Changes at a minibinder interface on a DUF306 domain protein from Sebaldella

The target is a DUF306 domain-containing protein from the bacterium Sebaldella, and the sequence used here may be only one domain of it. Its greasy first stretch resembles a bacterial export signal, which the mature protein may not keep. The binder is a minibinder of 89 residues. All structures and effects described here were computed from modelled interfaces; none was measured in an experiment.

Target sequence: MKKFFLAAISVFFLFSCSNTTTLQNNGATGTGTTVKQKDIADTSWKLTAISGEKITPKMMNGQEVGVITLDITADKISGSAGVNRYFGTYTLNGKNITLSGMGSTRMMGPQDLMEKESKYLSALGNVTGFEFKDNNTLVLKAGADTLTFTKVK

Starting binder sequence: EEYEYENNKWARIRAAGASDDRLEELYRRLSAAEPDVMYRLVLDENGDGDGIEFLVPRSTSDAEAAEIAREIFDEYGVQVADIEFSDLR

Modelled complex:
Amino acid sequence: MKKFFLAAISVFFLFSCSNTTTLQNNGATGTGTTVKQKDIADTSWKLTAISGEKITPKMMNGQEVGVITLDITADKISGSAGVNRYFGTYTLNGKNITLSGMGSTRMMGPQDLMEKESKYLSALGNVTGFEFKDNNTLVLKAGADTLTFTKVK
Amino acid sequence: EEYEYENNKWARIRAAGASDDRLEELYRRLSAAEPDVMYRLVLDENGDGDGIEFLVPRSTSDAEAAEIAREIFDEYGVQVADIEFSDLR
Repeated sequence: MKKFFLAAISVFFLFSCSNTTTLQNNGATGTGTTVKQKDIADTSWKLTAISGEKITPKMMNGQEVGVITLDITADKISGSAGVNRYFGTYTLNGKNITLSGMGSTRMMGPQDLMEKESKYLSALGNVTGFEFKDNNTLVLKAGADTLTFTKVK
Repeated sequence: EEYEYENNKWARIRAAGASDDRLEELYRRLSAAEPDVMYRLVLDENGDGDGIEFLVPRSTSDAEAAEIAREIFDEYGVQVADIEFSDLR
């Protein structure tokens, strides 16, 4: 279940069924030899790259801010896009993923964070597939773009 | 784990009544005056300003953060409708 108070975002947790799907003859997996829907359940991720362009942390007053995150539950996703929180539902069919019901809070923040957020959410809206490169690396496929995440410990 | 919302919390100040351009102007003035502080402008469904959030260390008590928020709004003549805090974890 979600954490505590999210000002404009409700987090819903629902994860369903295990599916056995190999990623392209099983190049790499996040949790073993097959990728199952329950293996993605209750995981949290930090965005590290969009289409190979590294996402560098912003520092404000000595603190890392604007970190883009993805939290995955039973059938919901949510996270921070840098300035705003976002949320939606997802379903899996093998390595295919369908996002729906996407929404976000309505906030303005530092311009550079807003630009990264827009780029991220635009790419996220085109996501159709996923793969685990290894135990700690999730890649979402969004047409010509990719979103690369590192697992949160 | 060193995400911003693991070590910090947001203090949100909502203006009374309908959103107006004063909150957007206040946001711009605060951001310019304190460029190292993370501020966010909350927008309503019409795109008008509805509140301002600022990031404080998690150790800051809710009472201390609320007092800071009221002082900020009073200085700029903006009526406070609500003050709330959120944990973004």

The site on the target has two main parts. One is the hydrophobic N-terminal helical stretch, including Phe4, Phe5, Leu6, Ile9, Phe12, Phe13 and Phe15. The other is a set of loops and a strand: Met60 to Val67, Gly82 and Val83, Arg106 to Met108, then Gly109 and Pro110. In the starting model, binder strand residues Leu41 and Leu43 pair through their backbones with target Met108 and Arg106. Beside them, binder Arg40 reaches the backbone of target Val83, binder Tyr27 reaches the backbone of Gly109, and binder Met38 sits among Met60, Val65, Pro110 and Leu113. This starting design is the first baseline.

The first variant carries Y27M+L88D. Its predicted binding is strongly reduced, and the baseline stays. In the baseline, Tyr27, on the first binder helix, hydrogen-bonds through its side chain to the backbone of target Gly109, while Leu88, in the C-terminal loop, only grazes target Arg85. With both changes the model no longer settles on a reliable binding arrangement. Methionine brings no aromatic ring to position 27, which may matter, but the pair does not show which change does the harm.

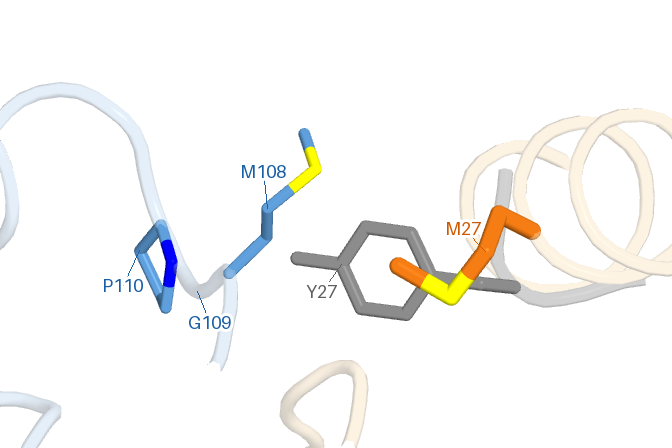
Y27M with the variant laid onto the earlier design's pose, showing the old side chain in gray, the new one in orange and target residues Met108, Gly109 and Pro110 in blue. Throughout, dashed lines are the polar contacts of just the one model drawn; only those that persist from model to model count as bonds in the text.

Next comes R40A+R89N. This is a much poorer predicted binder, so the baseline is kept. Arg40 lies on the second binder strand, where its side chain hydrogen-bonds to the backbone of target Val83 and lies against Val83 and Met107. Arg89, at the C-terminus, has no lasting partner on the target. The variant has no dependable modelled pose. Alanine is short and uncharged, so it probably cannot replace arginine's reach and polarity, though R89N is not ruled out as a contributor.

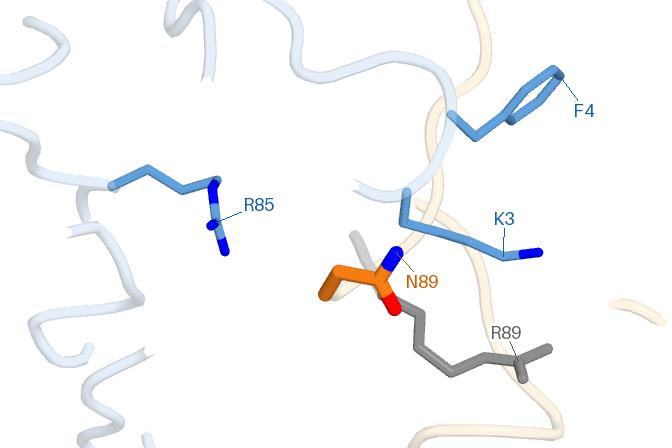
R89N with the variant laid onto the earlier design's pose, near target residues Lys3, Phe4 and Arg85.

The next variant combines Y27W+S31Q, both on the first binder helix. Predicted binding is improved, and this variant becomes the baseline. Tyr27 had its hydrogen bond to the backbone of target Gly109; Trp27 instead lies against Met108 and Gly109. Ser31 had no steady partner, and Gln31 comes only marginally near Met60 and Pro110. The pose also shifts. A plausible reason is that tryptophan's larger aromatic surface suits this patch, but the two changes arrive together and cannot be credited separately.

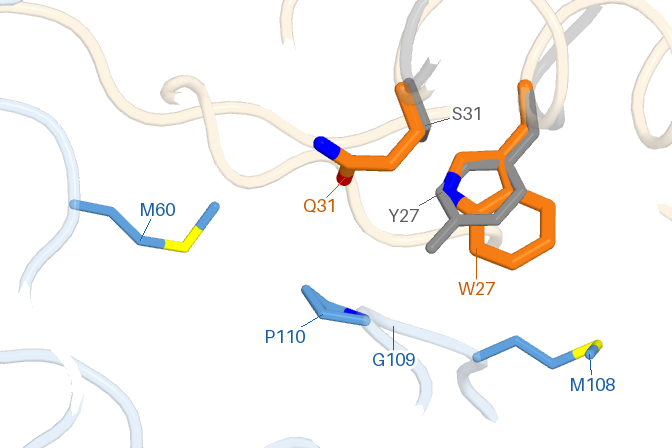
Y27W and S31Q with the old binder laid onto the new pose, near target residues Met60, Met108, Gly109 and Pro110.

E34P+E71L follows, with one change in a loop and the other on the second binder helix. The predicted effect is strongly negative, and the baseline is unchanged. Neither glutamate has a steady target partner beforehand, and afterwards the binding arrangement is no longer reliably predicted. The contacts therefore do not explain the loss, nor do they say which change matters more.

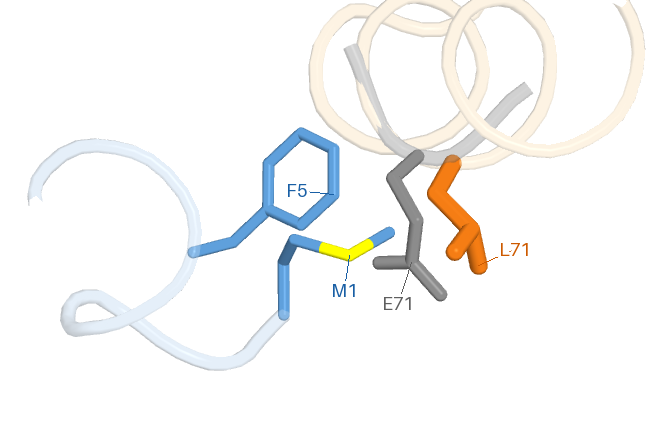
E71L with the variant laid onto the earlier design's pose, near target residues Met1 and Phe5.

R40N is then tried alone. Predicted affinity is far lower, and the baseline stays. Arg40 still holds the backbone of target Val83 through its side chain and rests on Val83 and Met107; with Asn40, the model finds no trustworthy pose. Here the effect belongs to position 40 itself. Asparagine is polar but shorter and uncharged, which suggests that polarity alone is not enough in this spot.

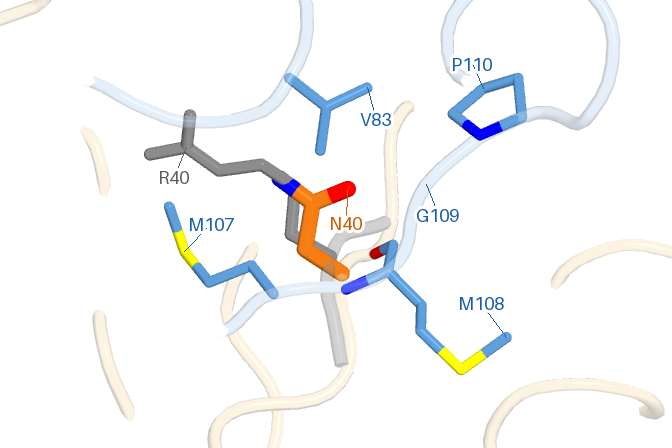
R40N with the variant laid onto the earlier design's pose, near target residues Val83, Met107, Met108, Gly109 and Pro110.

The next variant has E34F+M38D, both in the loop leading into the second binder strand. It is expected to reduce affinity severely, and it is not carried forward. Glu34 has no steady target contact, whereas Met38 sits in a largely hydrophobic pocket formed by target Met60, Val65, Val83, Pro110 and Leu113. The variant's pose cannot be modelled with confidence. A charged aspartate is probably a poor replacement for methionine among these residues, although the contribution of E34F remains unknown.

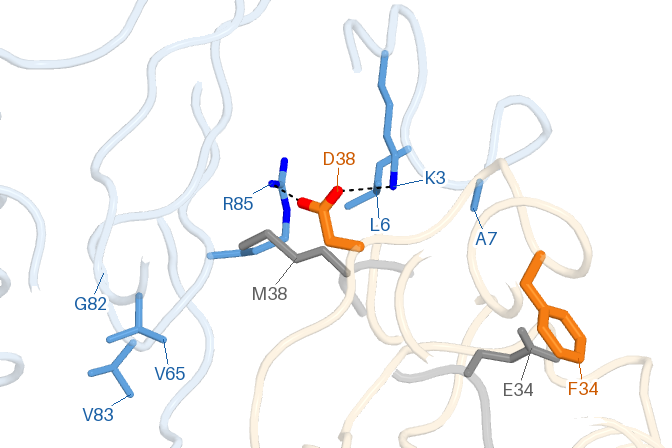
M38D and E34F near target residues Lys3, Leu6, Ala7, Val65, Gly82, Val83 and Arg85.

With Y3L+E34L, the variant is again a much poorer predicted binder, and the baseline holds. Tyr3, in the N-terminal loop, rests against target Val152, while Glu34 has no steady partner. After the changes, the predicted complex is no longer well defined. Leucine could still offer Val152 a hydrophobic surface, so the contacts do not readily account for the size of the loss, and the two changes are not separated.

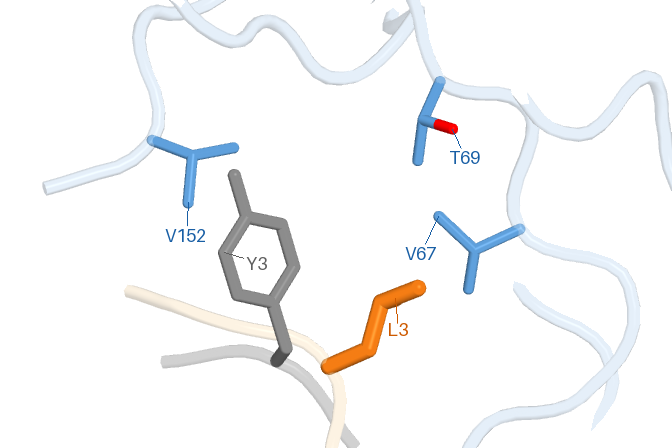
Y3L near target residues Val67, Thr69 and Val152.

R40E+L55I returns to the second strand and adds a change on the third. Predicted binding falls sharply, leaving the baseline in place. Arg40 has the same contacts with target Val83 and Met107 as before, and Leu55 has no lasting one. The variant gives no reliable pose. Glutamate reverses the charge at position 40, which is a likely problem, but L55I accompanies it.

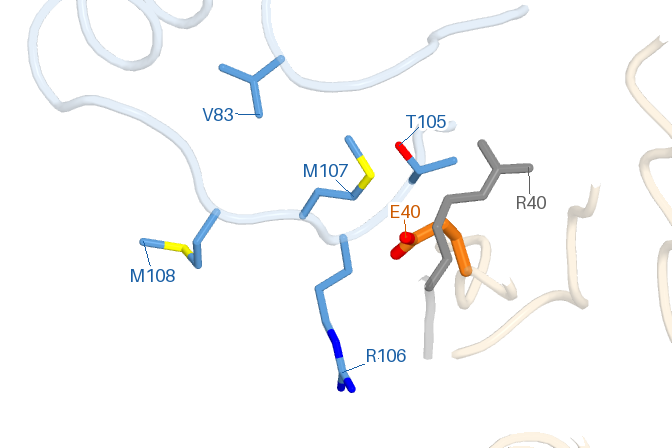
R40E near target residues Val83, Thr105, Arg106, Met107 and Met108.

The next variant is N8Y+D36A. The predicted effect is strongly negative, so the baseline does not move. Asn8, on the first binder strand, is only marginally in touch with target Gln63. Asp36, in a loop, shares a backbone-to-backbone hydrogen bond with target Asn61. The model loses its confidence in the pose once both are changed. Alanine still has a backbone that could form such a bond, so the contacts leave the cause open.

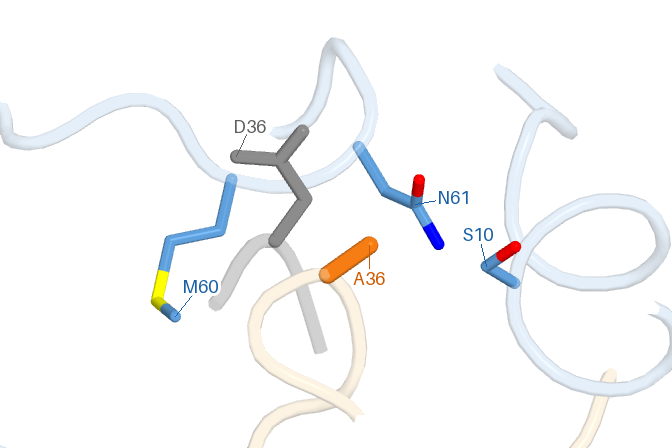
D36A with the variant laid onto the earlier design's pose, near target residues Ser10, Met60 and Asn61.

Y5F, a single change in the N-terminal loop, comes next. It is a poorer predicted binder, though not drastically so, and the baseline is retained. Neither Tyr5 nor Phe5 of the binder has a steady target contact. The pose shifts, however, and the backbone bond between binder Asp36 and target Asn61 disappears. The change removes only tyrosine's hydroxyl, and losing that distant bond may be part of the cost.

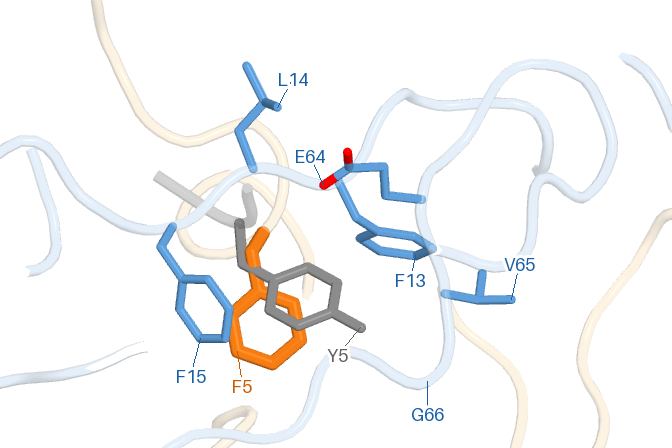
Y5F near target residues Phe13, Leu14, Phe15, Glu64, Val65 and Gly66.

L30I+D36P changes the first helix and the loop after it. Predicted affinity is much lower, and the baseline remains. Leu30 has no steady partner; Asp36 has its backbone bond to target Asn61. No dependable arrangement survives in the model. Proline, like the alanine tried earlier, removes aspartate's negative charge, which may matter here, but both variants carried a second change.

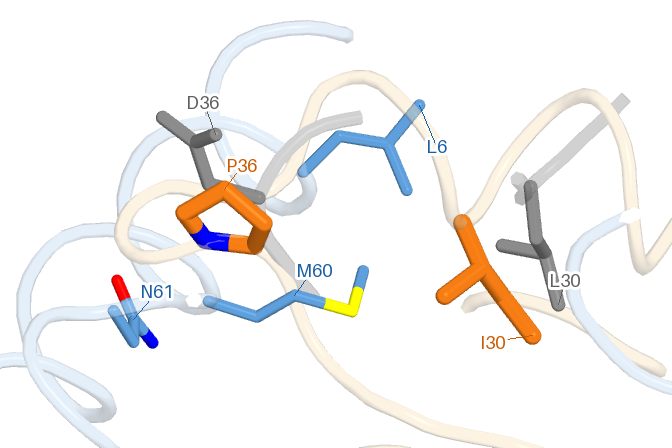
D36P and L30I with the variant laid onto the earlier design's pose, near target residues Leu6, Met60 and Asn61.

I72L, on the second binder helix, is tested alone. Predicted binding is essentially unchanged, and the baseline is kept. Ile72 rests against target Phe5, while Leu72 has no lasting contact and the pose shifts. The two side chains are alike in size and hydrophobicity, which may be why so little changes overall.

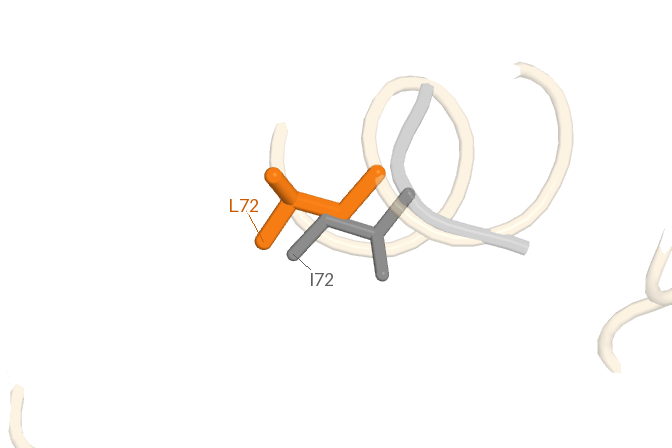
I72L with the old binder laid onto the new pose, with no target residue close enough to be drawn.

E2P is a single change near the binder's N-terminus. Predicted affinity is higher, and this variant becomes the baseline. Glu2 has no steady target contact, and Pro2 touches target Asp71 and Arg85 only lightly. The pose shifts, and more happens around it: the backbone of binder Glu1 hydrogen-bonds to target Ser44, Tyr3 meets Thr69, and Leu88 settles against Arg85. These gains probably explain more than proline's own weak contacts.

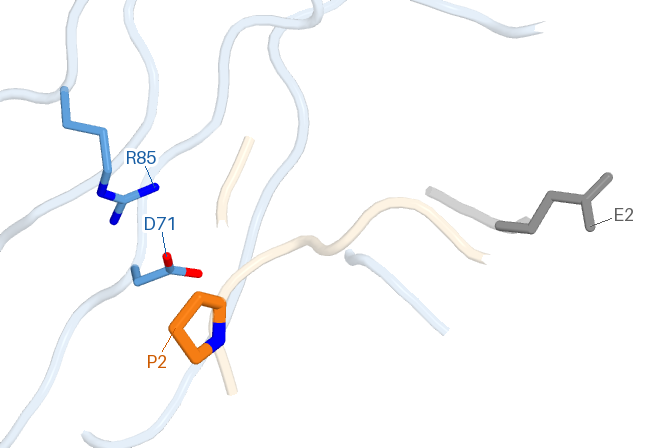
E2P with the old binder laid onto the new pose, near target residues Asp71 and Arg85.

Y5L+L55W is made on this new baseline. The variant is predicted to bind far less well, and it is set aside. Tyr5 now lightly touches target Glu64 and Val65, and Leu55 sits against Gln63. With both changes the pose becomes unreliable. Leucine, like phenylalanine before it, lacks tyrosine's hydroxyl, while tryptophan is much bulkier than leucine; either could contribute, and the pair does not tell them apart.

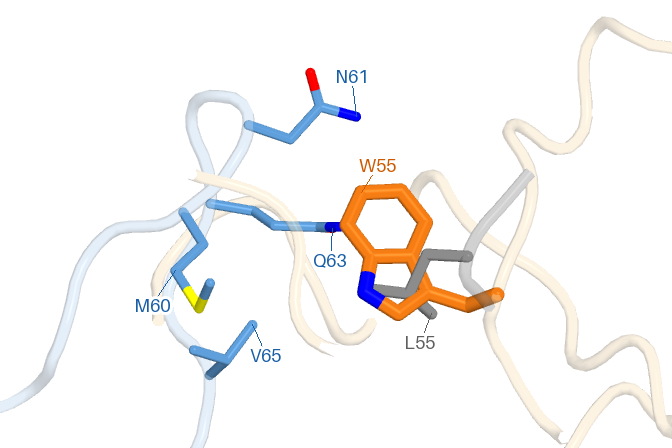
L55W with the variant laid onto the earlier design's pose, near target residues Met60, Asn61, Gln63 and Val65.

R40N is tried again, now on the newer baseline. Predicted binding is once more strongly reduced, and the baseline stands. Arg40 has kept its side-chain bond to the backbone of target Val83 and its packing against Val83 and Met107, and Asn40 again leaves no confident arrangement. The need for a longer, positively charged side chain thus appears to persist after the binder's N-terminus has changed.

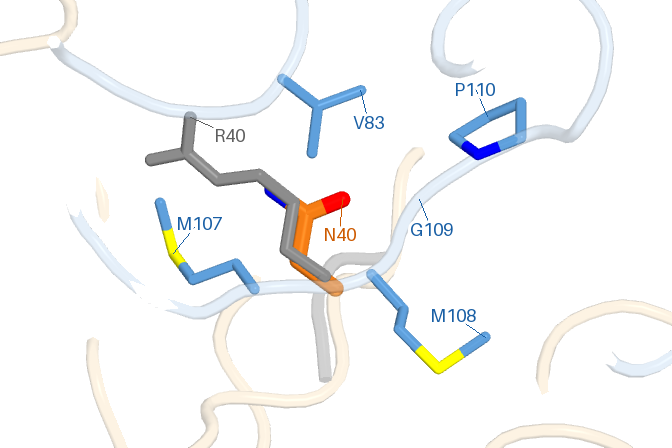
R40N on the newer baseline, with the variant laid onto the earlier design's pose, near target residues Val83, Met107, Met108, Gly109 and Pro110.

Y3A+Y39I replaces two tyrosines, one in the N-terminal loop and one on the second strand. The variant is a better predicted binder and becomes the baseline. Tyr3 had rested on target Val67, Thr69 and Val152, and Ala3 has no steady contact. Tyr39 had met Phe4, while Ile39 lightly touches Met108, Gly109 and Pro110. In the shifted pose, binder Leu30 meets target Phe5, Glu34 meets Ile9, and the backbone of Met38 bonds to Asn61. The bonds from Glu1 to Ser44 and from Arg89 to the backbone of Glu64 are lost. The new contacts may outweigh the lost ones, but neither change can be credited alone.

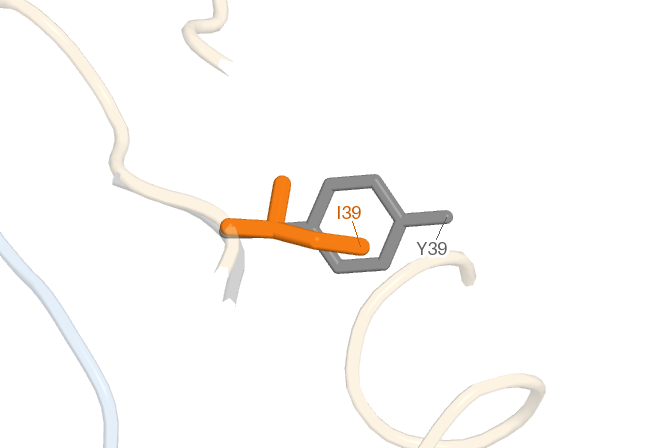
Y39I with the old binder laid onto the new pose, with no target residue close enough to be drawn.

That variant is the overall best. It carries E2P, Y3A, Y27W, S31Q and Y39I relative to the start, is predicted to bind far better than the starting design, and has a confidently modelled interface.

Final binder sequence: EPAEYENNKWARIRAAGASDDRLEELWRRLQAAEPDVMIRLVLDENGDGDGIEFLVPRSTSDAEAAEIAREIFDEYGVQVADIEFSDLR

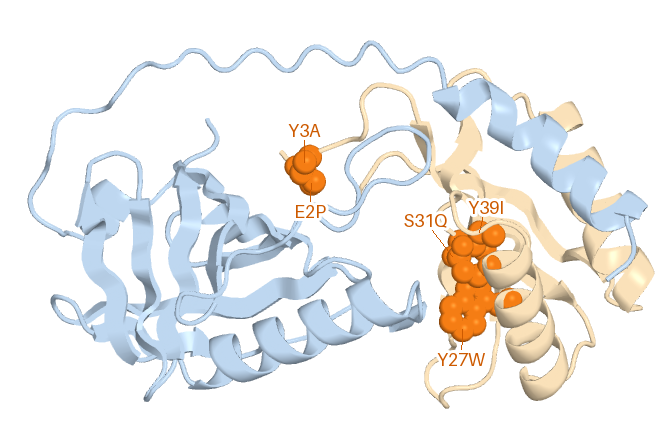
The whole final complex, with the target in pale blue, the binder in pale orange and the side chains that differ from the start as orange spheres.

The predictions favor a binder that treats this site as two surfaces. Along the target strand, Leu41 and Leu43 keep their backbone pairing with Met108 and Arg106. Arg40 is the clearest requirement: asparagine fails alone on two baselines, and alanine and glutamate fail in pairs, so a long, positively charged side chain is favored beside Val83 and Met107. Position 27 appears to suit a large aromatic, with tryptophan favored over tyrosine, though S31Q came with it. Position 38 probably needs a hydrophobic side chain, and a charge there is best avoided.

Around the target loops, the predictions favor keeping Asp36 near Asn61, Asn8 near Gln63, and Tyr5 near Gln63 and Val65. Only the tyrosine is supported by a single change; the evidence for the other two comes from pairs. Against the target's N-terminal helical stretch, hydrophobic residues such as Leu30, Val37, Ile68 and Ile72 fit its phenylalanines, and position 72 tolerates leucine. Glu34 is best left alone, since proline, phenylalanine and leucine there all appeared in failing pairs, though none was tested by itself. The binder's N-terminal end is more adaptable: proline at position 2 helps, and alanine at position 3 is accepted alongside Y39I, even though it gives up direct contacts. A change is therefore best judged by the whole modelled interface, not only by what its own side chain touches.